# Mutating a nanobody against a putative Se/S carrier protein-like domain

A leucine on a target helix stood out at this site, met by three side chains from the nanobody's CDR1 and CDR2. The target was a putative Se/S carrier protein-like domain-containing protein, possibly a single domain of it. All structures here were predicted, and every binding outcome was computed from them rather than measured.

Target sequence: MKYLATFYTHFDATKYHKYIRKKGAMASLKPMPRKLSSSCGSCVVFTMAGELPLEELLTADVERLYQVDGDDYLLLGENE

Starting nanobody: EVQLVESGGGLVQAGGSLRLSCVASGITLSNNLTAWYRQPPGNERDWVATIQSGKIKYADSVKGRFTVSRDNAKNTLYLQMNSLEPEDTATYYCWDRRYSIWGQGTLVTVSS

Modelled complex:
Amino acid sequence: MKYLATFYTHFDATKYHKYIRKKGAMASLKPMPRKLSSSCGSCVVFTMAGELPLEELLTADVERLYQVDGDDYLLLGENE
Amino acid sequence: EVQLVESGGGLVQAGGSLRLSCVASGITLSNNLTAWYRQPPGNERDWVATIQSGKIKYADSVKGRFTVSRDNAKNTLYLQMNSLEPEDTATYYCWDRRYSIWGQGTLVTVSS
Repeated sequence: MKYLATFYTHFDATKYHKYIRKKGAMASLKPMPRKLSSSCGSCVVFTMAGELPLEELLTADVERLYQVDGDDYLLLGENE
Repeated sequence: EVQLVESGGGLVQAGGSLRLSCVASGITLSNNLTAWYRQPPGNERDWVATIQSGKIKYADSVKGRFTVSRDNAKNTLYLQMNSLEPEDTATYYCWDRRYSIWGQGTLVTVSS
């Protein structure tokens, strides 16, 4: 499963990058795709071997969480 | 065969209510991450709500007006839509993460 998380700040993106790797993800901190917008220009793109609960993926620091399928982004949830 | 089938759409006046159903066959919805999306006429598909194991997230535009629930005995996901507005007019789809499948959609039209 491939995901993309967006954040309000770059600091939150770097924090989540470390967090999700500890959960077993292969994760990269990347520029936001042109197709999407967010509060900051950085996102975390990651892959997981299994299914994690939404609440472990969409933590309080995440702005939006997408599932990635090729060039398509499917919003799974967002925080205020 | 794995299938999701939405129903319950129709024409309703602004301020009214509808309940949509998404019946699953060939799969079990119980603890799966499932979601509702909608596609307004001539527009992109928008996220409405996500449910997993009783945890629910809603889009800001529907929060307080829409409620998601699941009946595991009937293998059915519901979307209760209250206080409907013309901006809620769309084809509504259910989706399941585990199987990456979509329903065919059910049209909701809200008139002023």

Numbering runs sequentially along each chain, not by an antibody scheme. The leucine was target L54, contacted by binder L33, T50 and Q52. Nearby, binder Y37, W47, W95 and W102 covered the target strand from L74 to E78, while binder R98 and K63 formed salt bridges with target E51 and E80, respectively. Each variant was made from, and compared with, the best design so far, called the working design.

## T28I+T34L+R97N+R98P

With T28I+T34L+R97N+R98P, predicted affinity fell sharply. In CDR3, R97 had rested against target M1 and hydrogen-bonded to target Y3 and the L52 backbone, while R98 had paired with target E51. Neither threonine had made steady contact. The variant could not be placed confidently, so losing the arginines was only a plausible cause.

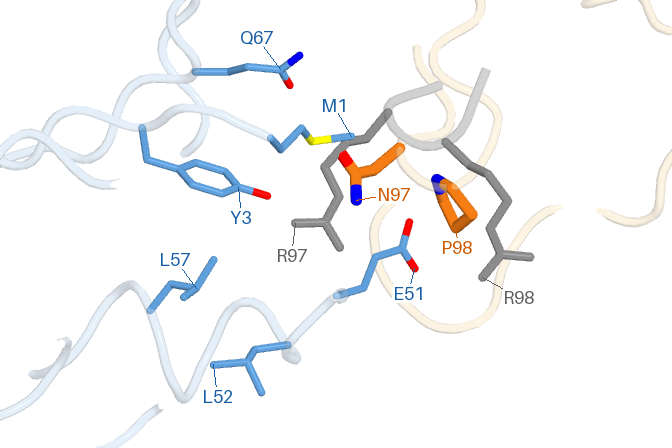
R97N+R98P near target M1, Y3 and E51, with old side chains gray, new ones orange and target residues blue. Here and below, any dashes link polar atoms that lie close in one sampled model; the description keeps to bonds found in a majority of the models.

## T50L+W95V+R97L+S100T

T50L+W95V+R97L+S100T was predicted to be strongly deleterious, and no reliable complex emerged. It removed the hydrogen-bonding groups of binder T50 and R97, along with the W95 ring that had covered target Q67, L74 and L76. Binder S100 had only grazed target Q67. No single mutation could be blamed.

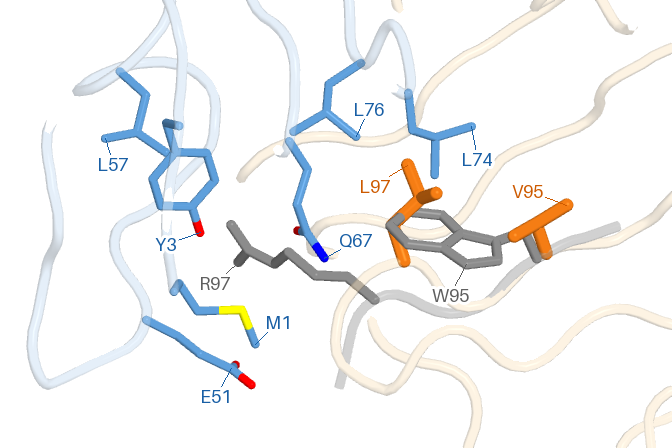
R97L+W95V laid onto the earlier pose, near target M1, Y3, Q67, L74 and L76.

## T50V

T50V alone sent computed binding far down. This CDR2 threonine had touched target L54 and hydrogen-bonded to the target's L76 backbone. Valine has nearly the same shape but no hydroxyl, which suggested that the hydrogen bond mattered, although the variant's placement was uncertain.

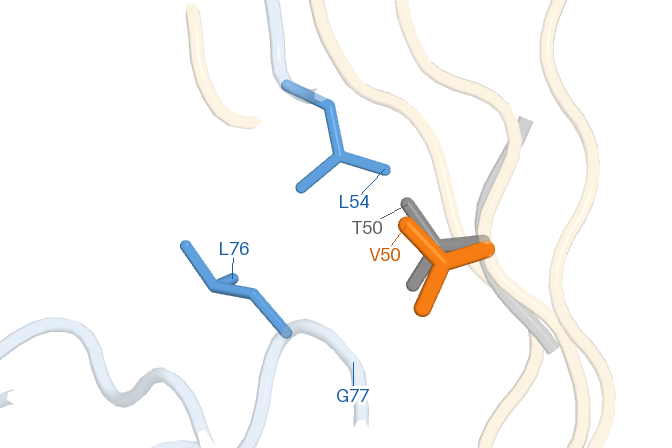
T50V laid onto the earlier pose, beside target L54, L76 and G77.

## T50F

Predicted affinity was also much lower with T50F, which gave no trustworthy complex. Phenylalanine could not supply the hydrogen bond to target L76, and its ring may have crowded the strand.

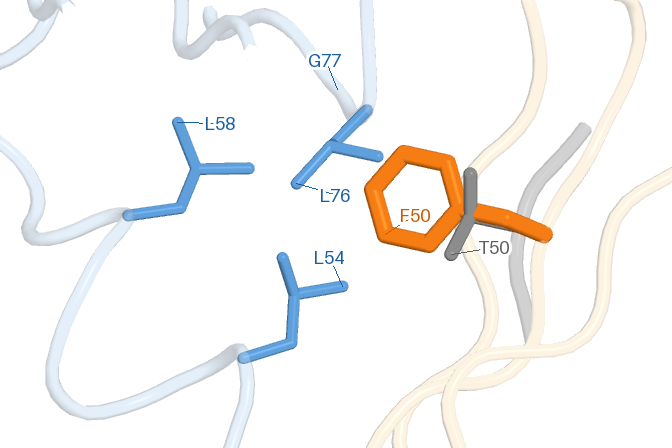
T50F laid onto the earlier pose, among target L54, L58 and L76.

## G54S

G54S was predicted to be beneficial and entered the working design. Neither glycine nor serine at this CDR2 position made steady target contact. Elsewhere, binder D60 no longer lay close to the like-charged target E80. Serine may have restrained the loop, but direct contacts did not explain the gain.

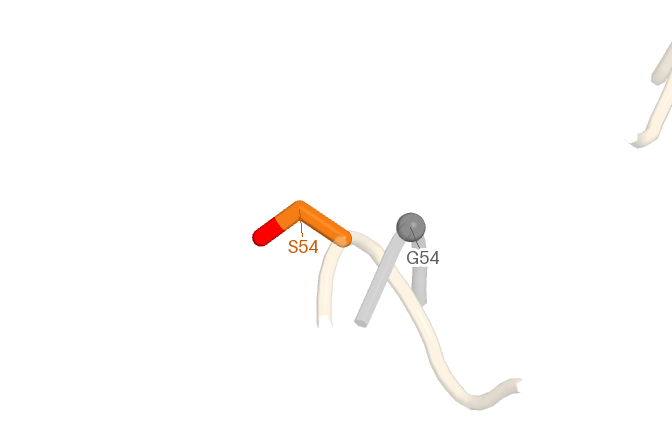
G54S, with no target residue close enough to draw.

## Q52R

Computed binding dropped steeply with Q52R. The CDR2 glutamine had hydrogen-bonded to the backbone of target L54. The longer, charged arginine may not have fitted so near the main chain, though no dependable model was available to show it.

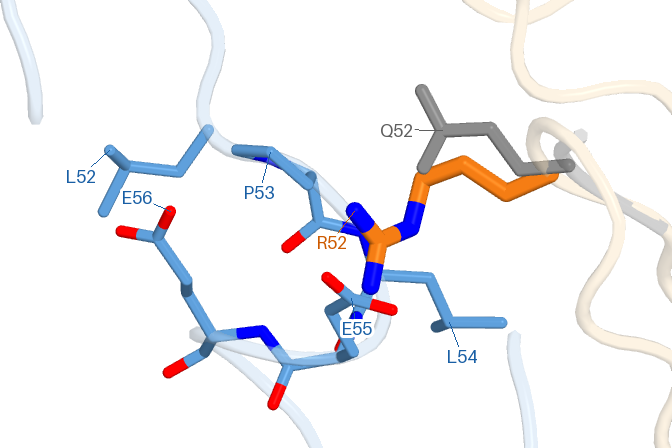
Q52R laid onto the earlier pose, near target P53, L54 and E55.

## Q52V+A59Y+W95N+R98K

Q52V+A59Y+W95N+R98K was predicted to diminish binding greatly, leaving the binder's position unresolved. Valine could not replace glutamine's hydrogen bond to target L54, and asparagine lacked tryptophan's broad nonpolar face. Binder A59 had only brushed target E78, and R98K preserved the charge that had paired with target E51. The individual effects could not be separated.

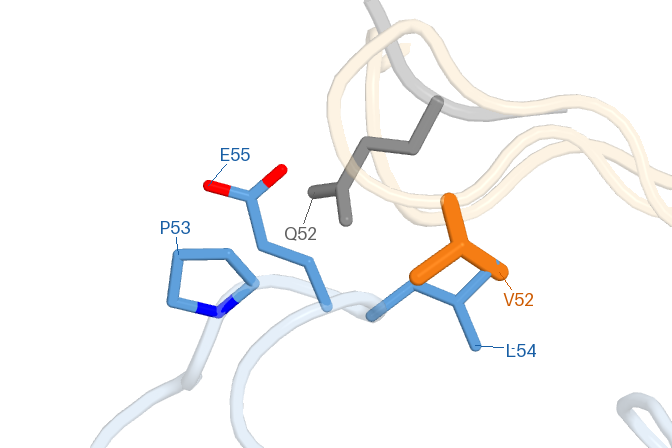
Q52V laid onto the earlier pose, beside target P53, L54 and E55.

## K55F

Predicted affinity rose with K55F, which joined G54S in the working design. The CDR2 lysine had scarcely reached target L54, whereas phenylalanine lay against target L54, E55 and L58. The ring probably suited the nonpolar patch formed by the two leucines. Binder T50 also regained contact with target L54, and binder W47 its hydrogen bond to the target's L76 backbone.

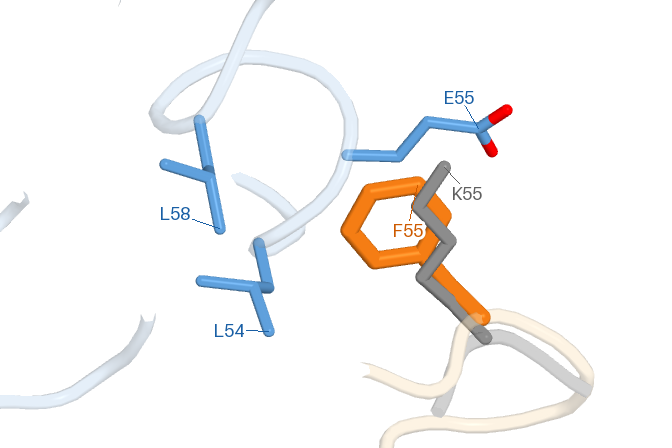
K55F beside target L54, E55 and L58.

## F55W

F55W lowered predicted affinity. Tryptophan touched and hydrogen-bonded to target E55 but lost the contacts with target L54 and L58. The added polar bond apparently did not repay the loss of nonpolar packing, and F55 stayed.

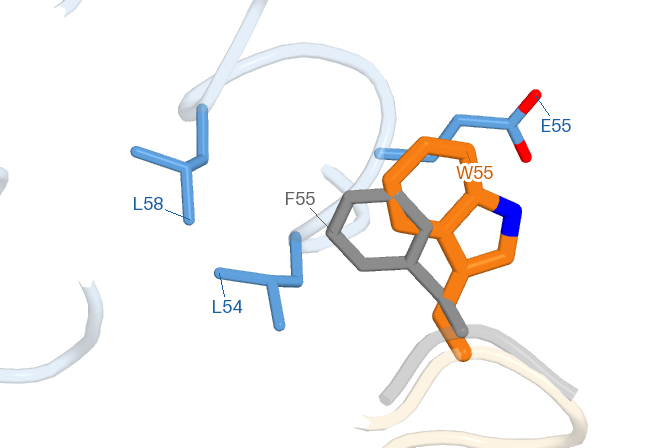
F55W beside target L54, E55 and L58.

## S30N+N31D+F55K+R97Q

Computed binding went down with S30N+N31D+F55K+R97Q. The restored lysine touched only target E55, and binder T50 and Q52 lost their packing against target L54. Binder Q97 kept the contacts with target M1 and Y3, but hydrogen-bonded to target Q67 instead of the L52 backbone. The two CDR1 positions made no steady contact. Given the K55F result, losing the ring was the likeliest cause.

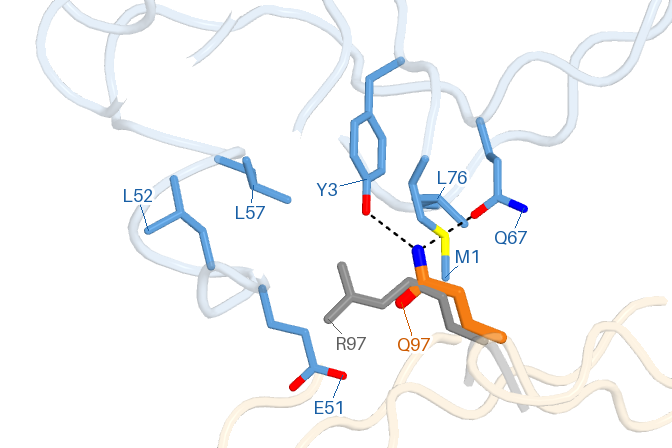
R97Q near target M1, Y3, L52 and Q67.

## Y99N

Y99N was predicted to be neutral and was not kept. Although it sat in CDR3, next to R98, neither tyrosine nor asparagine engaged the target consistently.

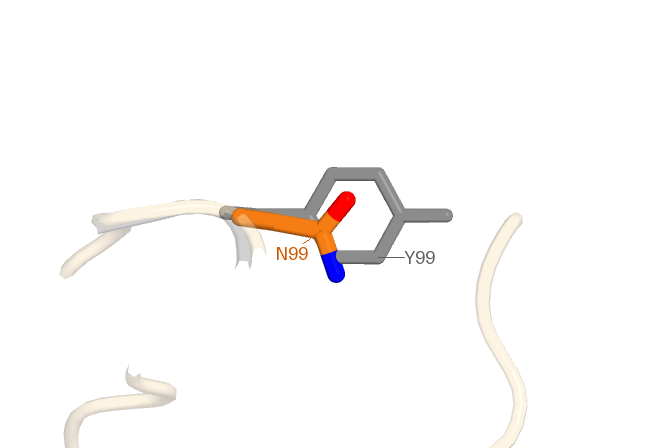
Y99N, with no target residue within drawing range.

## S30E

S30E left predicted affinity about the same and was set aside. Like the serine before it, this CDR1 glutamate found no lasting partner on the target.

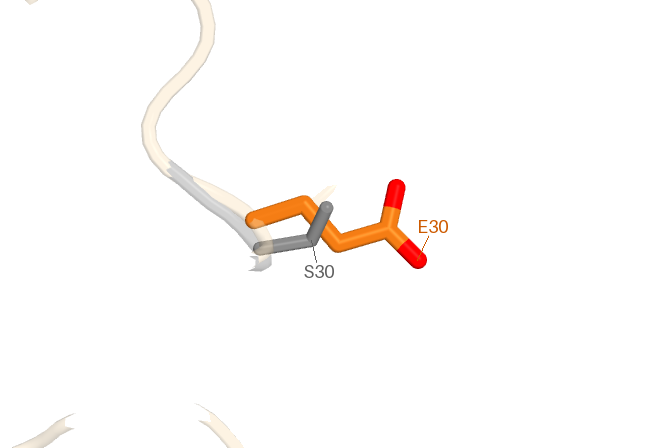
S30E, with no target residue near enough to show.

## T28I

Computed binding hardly moved with T28I, so the working design stood. Neither side chain at this CDR1 position held a target contact. The result suggested that T28I had contributed little to the first variant's large loss.

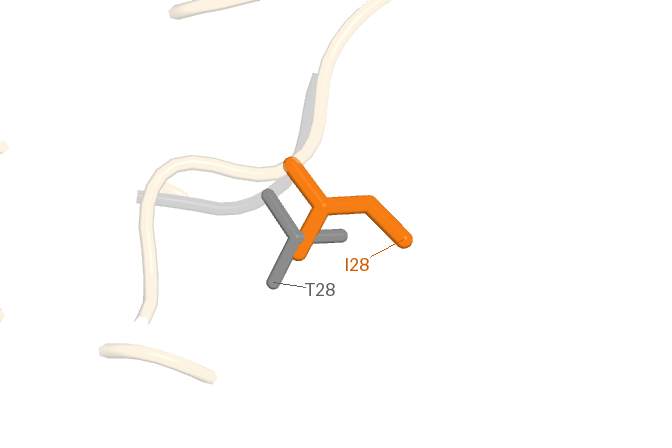
T28I, with no target residue close enough to appear.

## T50W

T50W was predicted to be highly deleterious, and the complex became uncertain. Like valine, leucine and phenylalanine, tryptophan lacked the small hydroxyl that presumably bonded to the target's L76 backbone. Its bulk may also have been hard to accommodate beside target L54.

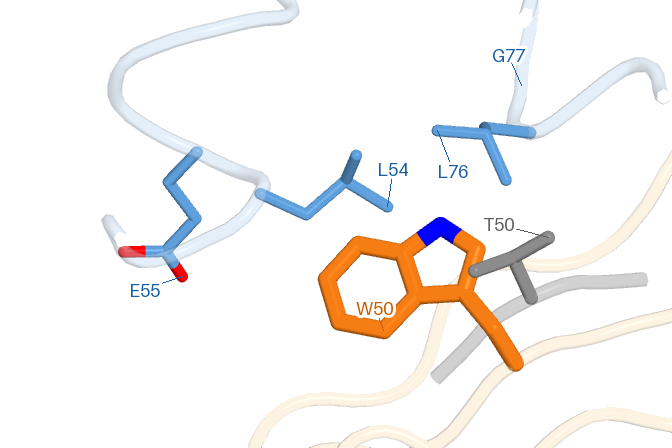
T50W among target L54, E55, L76 and G77.

## T50Y+K57Y+W95Q+S100H

Predicted affinity was far lower for T50Y+K57Y+W95Q+S100H, whose new contacts could not be read reliably. Besides replacing binder T50, W95 and the peripheral S100, it removed CDR2's K57, which had leaned on target L58 and hydrogen-bonded to target N79. Tyrosine carries its hydroxyl much farther out than threonine, so T50Y was one likely contributor.

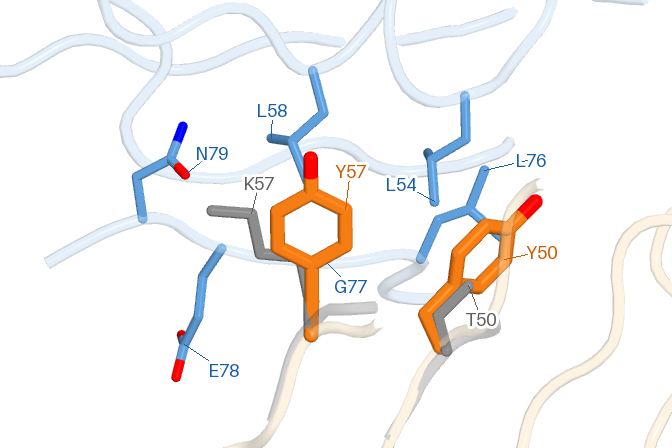
T50Y+K57Y laid onto the earlier pose, near target L54, L58, L76 and N79.

## N31G+L33I+T34L+R97Q

N31G+L33I+T34L+R97Q was predicted to boost binding, and all four mutations were carried forward. In CDR1, I33 kept leucine's contact with target L54, while positions 31 and 34 still made no steady contact. Binder Q97 again touched target M1 and hydrogen-bonded to target Y3 and Q67, giving up the L52 backbone.

The new hydrogen bond or a subtly reshaped CDR1 may have helped, but no variant isolated either. R97Q and T34L had both appeared in deleterious combinations, a reminder that a group's outcome need not apply to each member.

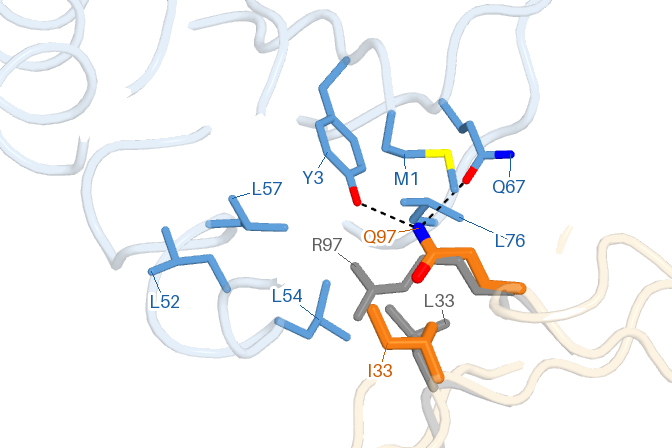
R97Q+L33I near target M1, Y3, L54 and Q67.

## I33V+A59N+W95T+R98H

With I33V+A59N+W95T+R98H, computed binding went down markedly. Binder T95 held none of tryptophan's contacts with target Q67, L74 and L76, and binder H98 made a hydrogen bond to target E51 in place of the salt bridge. Binder V33 still reached target L54, although T50 no longer did, and binder N59 only skimmed target E78, as alanine had. The lost ring and salt bridge seemed the most probable causes.

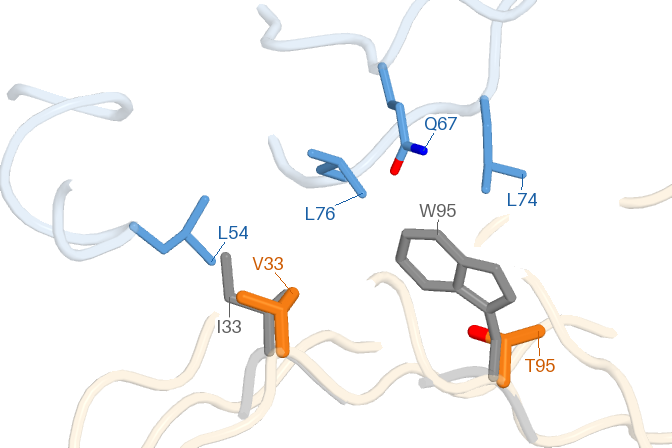
W95T+I33V near target L54, Q67, L74 and L76.

## The resulting design and what the target favored

The best design was N31G+L33I+T34L+G54S+K55F+R97Q. Its interface was confidently modelled, and its predicted affinity was far higher than that of the starting nanobody.

Final nanobody: EVQLVESGGGLVQAGGSLRLSCVASGITLSGNILAWYRQPPGNERDWVATIQSSFIKYADSVKGRFTVSRDNAKNTLYLQMNSLEPEDTATYYCWDQRYSIWGQGTLVTVSS

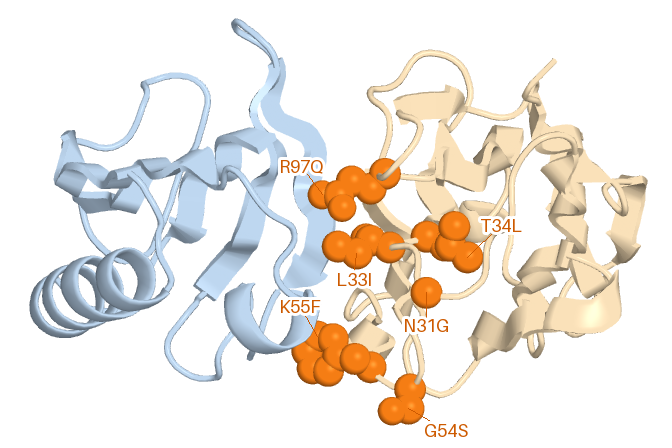
The final complex, with the target pale blue, the binder pale orange and side chains that differ from the start as orange spheres.

The predictions favored nonpolar cover for two target leucine patches. At target L54 and L58, that meant an aliphatic residue at binder position 33 and phenylalanine, rather than lysine or tryptophan, at 55. Along target L74 to L76, it meant the binder aromatics Y37, W47, W95 and W102. Of these, only W95 was mutated, always alongside other positions and always with a large predicted loss.

Around these patches, the predictions favored closely fitted polar groups on the binder: T50 and Q52 for the target backbone, Q97 for target Y3 and Q67, K57 for target N79, and positive charges at 98 and 63 for target E51 and E80. Only T50 and Q52 among these were tested singly, while single mutations at the noncontacting binder positions 28, 30 and 99 made little difference. The clearest things to avoid were arginine at binder position 52 and any nonpolar or aromatic replacement for T50, even one as similar in shape as valine.